User: What surface does this nanobody cover on its target, a YlxR domain-containing protein from Bacillota?

Target: MKRKKIPMRMCIGCREMKPKNELIRIVKTPDNNVEIDPTGKKSGRGAYVCKNDKCIEASMKENQLSKALDINVTKEIVSKIKEELSNL

Starting nanobody: QLQLVESGGGLVQAGGSLRLSCTASGSTGNAGWFRQGPGKEREFVAYISGSGRYTYYADSVKGRFTISRDNAKNTLYLQMNSLKSEDTAVYYCAAEGSEDDAEFVWGKGTRVTVSS

Folding the sequences together gives this model.
Amino acid sequence: MKRKKIPMRMCIGCREMKPKNELIRIVKTPDNNVEIDPTGKKSGRGAYVCKNDKCIEASMKENQLSKALDINVTKEIVSKIKEELSNL
Amino acid sequence: QLQLVESGGGLVQAGGSLRLSCTASGSTGNAGWFRQGPGKEREFVAYISGSGRYTYYADSVKGRFTISRDNAKNTLYLQMNSLKSEDTAVYYCAAEGSEDDAEFVWGKGTRVTVSS
């Protein structure tokens, strides 16, 4: 039974609902920067991805970041985020 | 607290069409539809961004299902065409509130049965 105290978020890689603490957050800040949010404390709209290589790879395809953040995320920014995620 | 109520489920013959609705008690951000067939785990069906600008579909429904939204009515839709027996499931809408970092919440589901 999932009477959770941890909020649920959808992984943009696998499209499954997961507890927020099992996910990596990518945030669009109020300053319009798109960056990894390791603490979960940054203000802005979040996109979430599971902490595994399969979901990370899937999240960088098919414009998934733009779909999650509801803005156009350029491929240069996607490449930067992908590189940073692979080093976690 | 955000609440979601699905409607429009029912019995339909294979090859037929059905339109599901999901009415939210307030503004929503990103949203989607999931389904759970008999003896199966809940699976993703379709997704729509808060503005409605972006959509994404599971491979099993691409070309047959269309997600849309009417933000003035706080309502999401799933148009299901060319229905197959494999589409038999309880369909759940899910949505986040319009605030940053909002939790995704579930509706109670609406049953769709596709007969051959």

Advisor: It covers strands carrying the target's Arg9, Met10, Arg15 and Met17, a helical stretch around Lys67, and the loop holding Asp70. Numbering runs sequentially along each chain and follows no antibody scheme. The structures and the effect of every change are inferred from computer predictions, with nothing measured. Each round builds on the current lead, the best design so far.

User: What happens with Tyr56Gly?

Advisor: The binder's Tyr56 rests against the target's Arg15 and Lys67. With glycine, the design ranks far lower than the start. Gly56 only grazes Lys67, which suggests that the ring provides important packing against those long side chains.

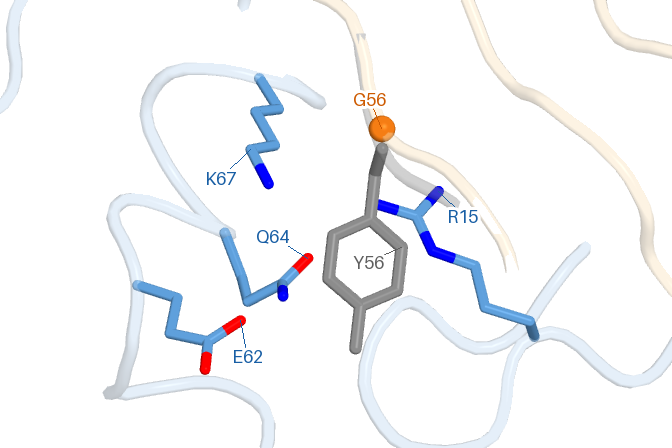
Tyr56Gly near target Arg15 and Lys67, with the old side chain in gray, the new residue in orange and target residues in blue. Throughout, dashed lines are the polar contacts of just the one model drawn; the text follows the consensus of the predictions, so the two can differ.

User: And Tyr47Glu with Ser51Asn?

Advisor: Tyr47 lies against the target's Met10, Arg15 and Lys67 and hydrogen-bonds to the Lys67 backbone, while Ser51 bonds to target Asp70 through both backbone and side chain. Predicted binding is much weaker. Glu47 forms a salt bridge with Arg15 but leaves Met10 and Lys67, and Asn51 keeps only a side-chain bond to Asp70. The new charge pair probably cannot repay the lost packing and looser hold on Asp70, though either change could be responsible.

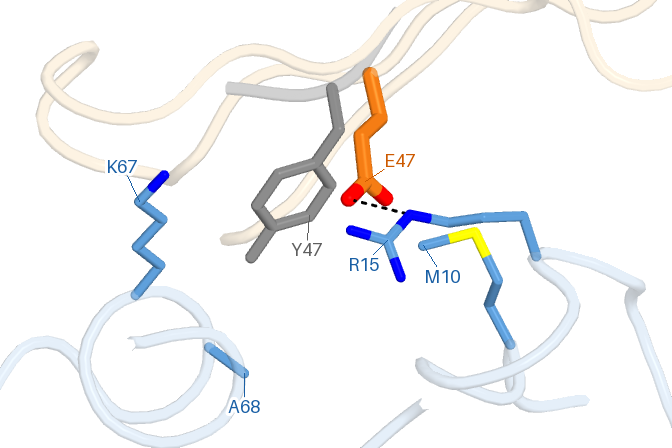
Tyr47Glu beside target Met10, Arg15 and Lys67.

User: What about Phe104Ile?

Advisor: Phe104 covers the target's Met10 and Met17, and its backbone pairs with that of target Met8. The change is predicted to be tolerated, ranking about the same, so the start remains the current lead. Ile104 retains only Met17, so a smaller hydrophobic side chain seems sufficient.

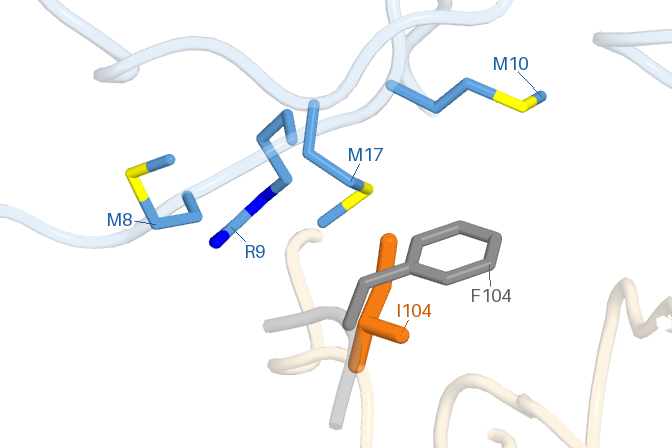
Phe104Ile with target Met8, Met10 and Met17.

User: How do Ser49Glu and Thr55Asp fare?

Advisor: Ser49 sits against the target's Asp70 and hydrogen-bonds to it, whereas Thr55 just brushes target Lys67. This pair ranks far lower. The nanobody has no reliable placement, so new contacts cannot be read. Glutamate might crowd and repel Asp70, but its effect is not isolated.

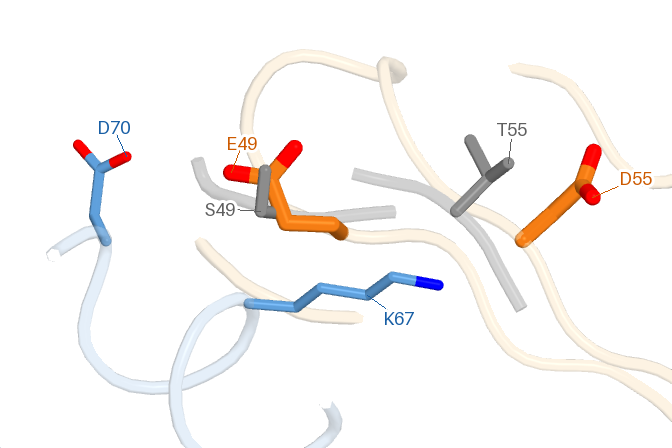
Ser49Glu and Thr55Asp near target Lys67 and Asp70.

User: What comes of Asn30Ile with Asp100Ser?

Advisor: Asn30 hydrogen-bonds to the backbone of target Ala68, and Asp100 leans on target Gly44. Together the changes are predicted to be very damaging. Ile30 only skims the target's Met10 and Arg45, Ser100 finds no steady partner, and the binder's Tyr47 loses its bond to target Lys67. Isoleucine's side chain cannot hydrogen-bond, which may explain part of the drop.

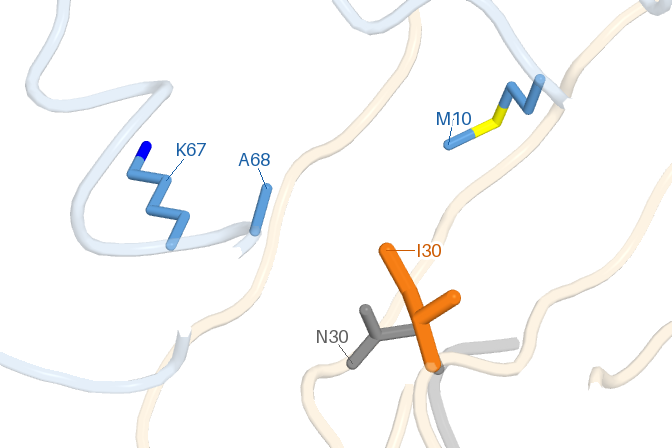
Asn30Ile with target Met10, Lys67 and Ala68.

User: And Ala102Pro with Phe104Met?

Advisor: Ala102 bonds through its backbone to target Arg9, and Phe104 meets the target's Met8, Met10 and Met17. Predicted binding is essentially unchanged, and neither change is kept. Pro102 preserves the Arg9 bond, and a salt bridge appears between binder Lys62 and target Glu62. Met104 touches Met17, again suggesting that a nonaromatic hydrophobic residue can serve there.

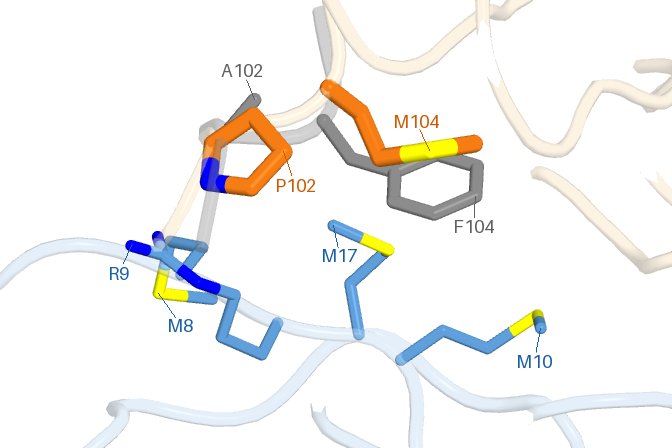
Ala102Pro and Phe104Met beside target Arg9, Met10 and Met17.

User: What does Ala102Pro do alone?

Advisor: The alanine's contact is that backbone bond to target Arg9. This design ranks higher and becomes the current lead, carrying Pro102 forward. The Arg9 bond persists, while binder Tyr47 slips off target Arg15 and binder Phe104 loses its backbone pairing with target Met8, so these contacts do not explain the gain. Proline may stiffen the loop in a suitable shape, a benefit that Met104 apparently offsets in the previous round.

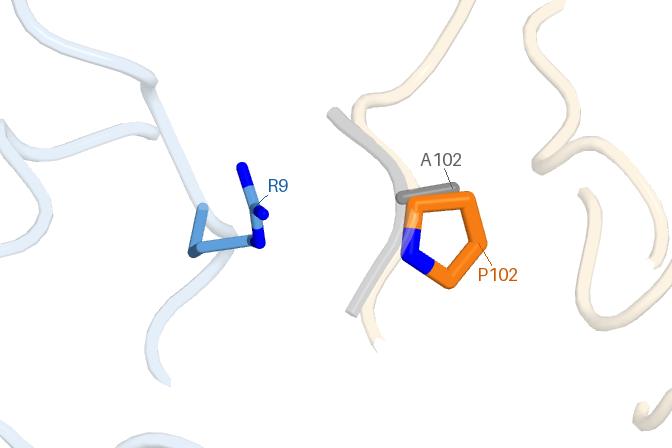
Ala102Pro next to target Arg9.

User: How about Ser49Arg and Phe104Thr?

Advisor: Ser49 hydrogen-bonds to target Asp70, and Phe104 lies over target Met10 and Met17. The variant ranks far below the current lead, and its position on the target is uncertain. Arginine complements Asp70 in charge but may be too large for serine's place, while threonine offers the methionines little hydrophobic surface. Either could account for the result.

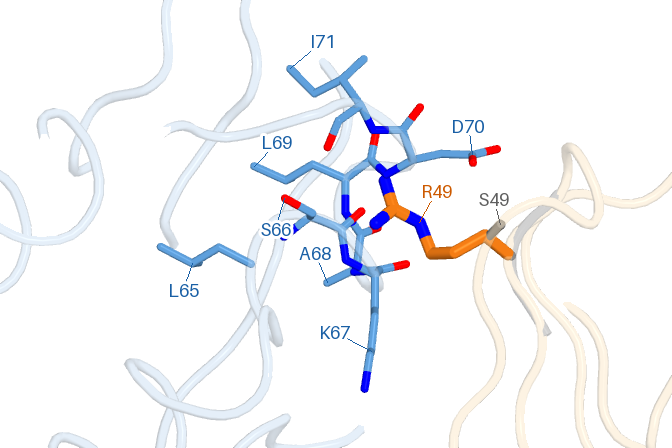
Ser49Arg near target Lys67 and Asp70, with the variant laid onto the earlier design's pose.

User: What is the effect of Gly50Arg?

Advisor: Gly50 gives a backbone hydrogen bond to target Asp70. Predicted binding is weaker with arginine. The bond disappears, and Arg50 lands close to the target's Arg45. That loss and the repulsion between positive charges probably outweigh contacts regained elsewhere with target Met8 and Met17.

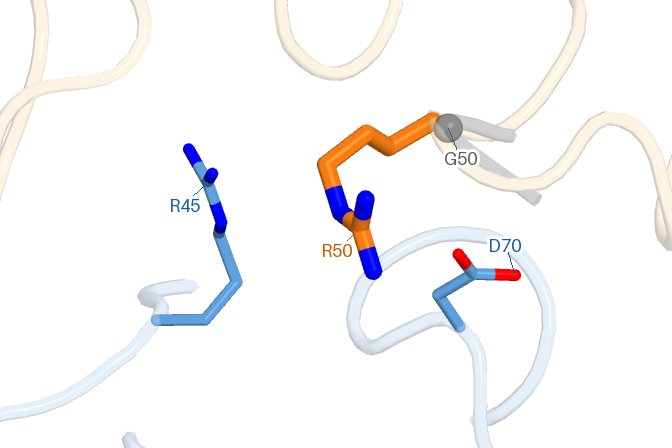
Gly50Arg with target Arg45 and Asp70.

User: And Gly50Leu?

Advisor: This replaces the same glycine, bonded to target Asp70, and is predicted to be severely damaging. Leu50 makes only glancing contact with the target's Arg45 and Asp70. Since an uncharged residue also loses the bond, repulsion is unlikely to be the whole story. A bulky side chain probably keeps this loop from settling around Asp70.

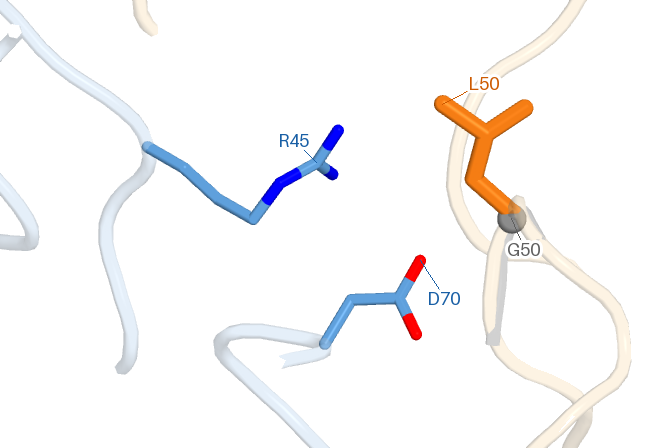
Gly50Leu with target Arg45 and Asp70.

User: What follows from Asp101Glu with Glu103Ile?

Advisor: In the current lead, Asp101 forms salt bridges with the target's Arg9, Lys20 and Arg25 and hydrogen-bonds to its Tyr48, while Glu103 rests on target Pro7. The design ranks much lower. Glu101 scarcely reaches Arg9, and Ile103 has no stable contact. Glutamate keeps the charge but is one carbon longer, so this basic site may demand exact geometry, although Glu103Ile could contribute too.

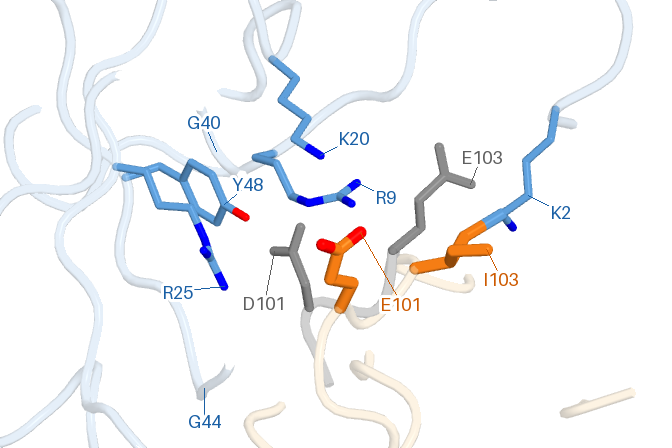
Asp101Glu and Glu103Ile among target Arg9, Lys20, Arg25 and Tyr48.

User: How does the round with Tyr47Trp and Tyr56His go?

Advisor: Tyr47 touches target Met10 and Lys67, bonding to the latter's backbone, and Tyr56 lies along target Arg15, Gln64 and Lys67. The pair is predicted to be advantageous, and both changes join Pro102 in the current lead. Trp47 keeps only Met10, which the binder's Phe44 now also touches. His56 stays against Arg15 and Lys67 and adds hydrogen bonds to Gln64 and Lys67. A ring that both packs and bonds plausibly suits this polar patch, but neither change can be credited alone.

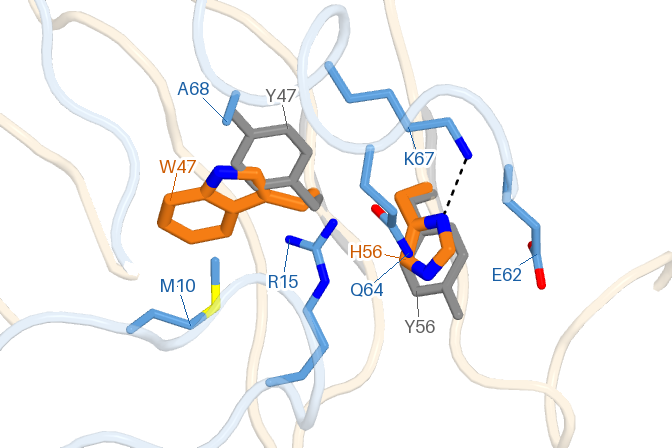
Tyr47Trp and Tyr56His with target Met10, Arg15, Gln64 and Lys67.

User: What about Thr55Glu and His56Trp?

Advisor: Thr55 is in faint contact with target Lys67, and His56 has the packing and hydrogen bonds just described. This combination ranks lower. Glu55 still hardly meets Lys67, and Trp56 keeps the packing without the bonds to target Gln64 and Lys67. Binder Lys62 also loses its salt bridge to target Glu62. The missing polar contacts are a likely cause, though the two changes are not separated.

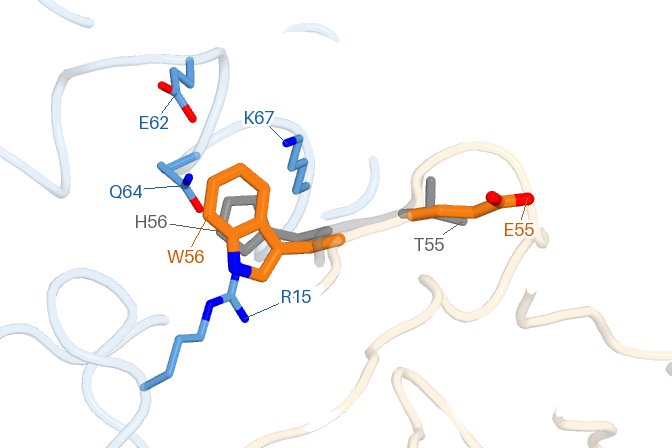
Thr55Glu and His56Trp near target Arg15, Glu62, Gln64 and Lys67.

User: And Tyr54Val with Thr55Trp?

Advisor: Tyr54 spreads across the target's Ser66, Lys67, Asp70 and Ile71 and hydrogen-bonds to its Asn72 backbone, while Thr55 merely grazes Lys67. Predicted binding is far weaker, and no dependable arrangement of the complex emerges. Removing the tyrosine, adding a bulky neighbor, or both could be responsible.

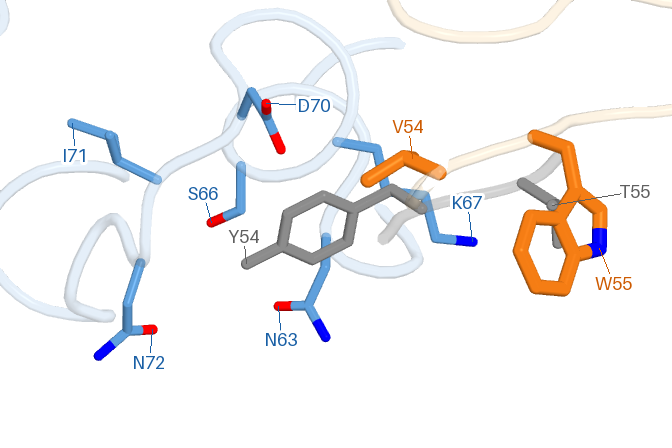
Tyr54Val and Thr55Trp beside target Ser66, Lys67, Asp70 and Ile71.

User: What does Tyr54Val do by itself?

Advisor: It replaces the same tyrosine, which spans the target's helix and the adjoining loop. The design again ranks far lower and cannot be placed with confidence. Tyr54Val is therefore sufficient for a large drop, probably because short, branched valine can neither cover that surface nor reach target Asn72.

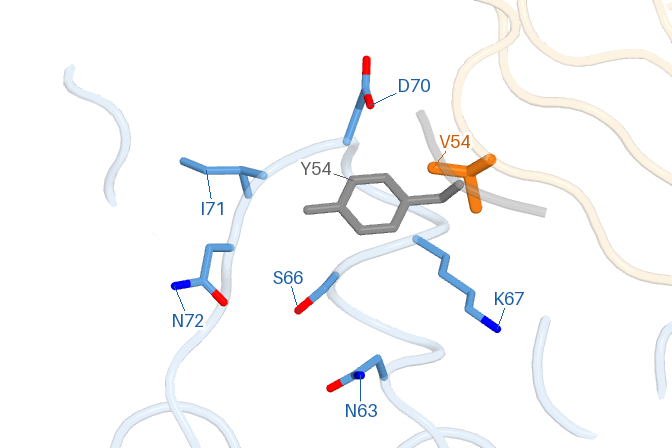
Tyr54Val with target Ser66, Lys67, Asp70, Ile71 and Asn72.

User: How do Tyr54Asp and Asp100Arg fare?

Advisor: Tyr54 covers that same patch, and Asp100 sits against target Gly44, hydrogen-bonding to its backbone. The changes are predicted to be highly damaging. The nanobody shifts, with Asp54 forming salt bridges to target Arg15 and Lys67 and Arg100 just skimming target Ser43. Binder Asn30 and Ser49 lose their bonds to target Ala68 and Asp70, respectively. The new salt bridges seem a poor substitute for the earlier fit, though either change may drive the shift.

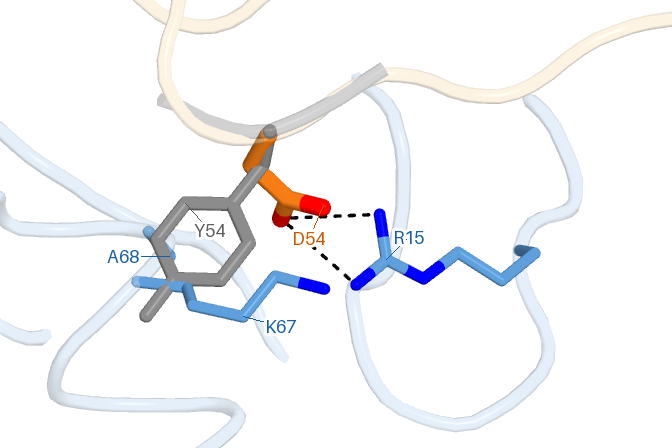
Tyr54Asp near target Arg15, Lys67 and Ala68, with the old binder laid onto the new pose.

User: Which design is best overall?

Advisor: The one carrying Tyr47Trp, Tyr56His and Ala102Pro, which ranks higher than the start and has a confidently predicted interface.

Final nanobody: QLQLVESGGGLVQAGGSLRLSCTASGSTGNAGWFRQGPGKEREFVAWISGSGRYTHYADSVKGRFTISRDNAKNTLYLQMNSLKSEDTAVYYCAAEGSEDDPEFVWGKGTRVTVSS

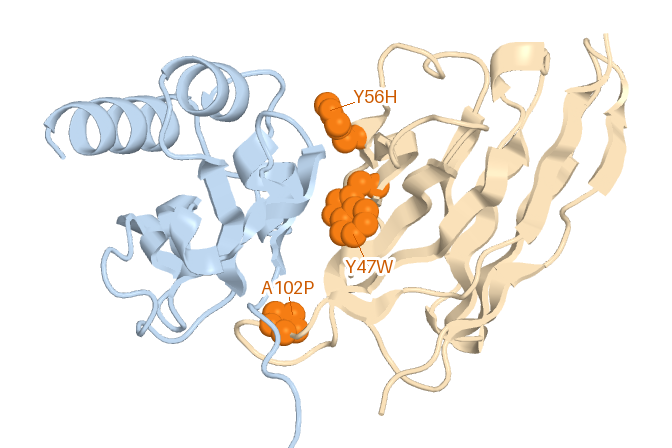
The whole final complex, with the target pale blue, the binder pale orange and side chains that differ from the start as orange spheres.

User: What does this target want from a binder?

Advisor: Around the target's Asp70, the predictions favor the small binder residues Ser49, Gly50 and Ser51, which supply hydrogen bonds, with Tyr54 covering the neighboring surface. They also favor rings at binder positions 47 and 56, best as the tryptophan and histidine pair, the first on target Met10 and the second bonding to target Gln64 and Lys67.

In the binder's long loop, they favor proline at 102 and a hydrophobic residue at 104 against target Met17. They also support keeping Asp101 among the target's Arg9, Lys20 and Tyr48, and Asn30 and Asp100 against the target's backbone, although that evidence comes from paired changes.

They argue against bulk at binder position 50, and probably 49, and against removing the rings at 54 and 56. Designs that trade the ring at 47 or 54 for a salt bridge also rank far lower, so matching a nearby charge appears less valuable here than preserving close fit.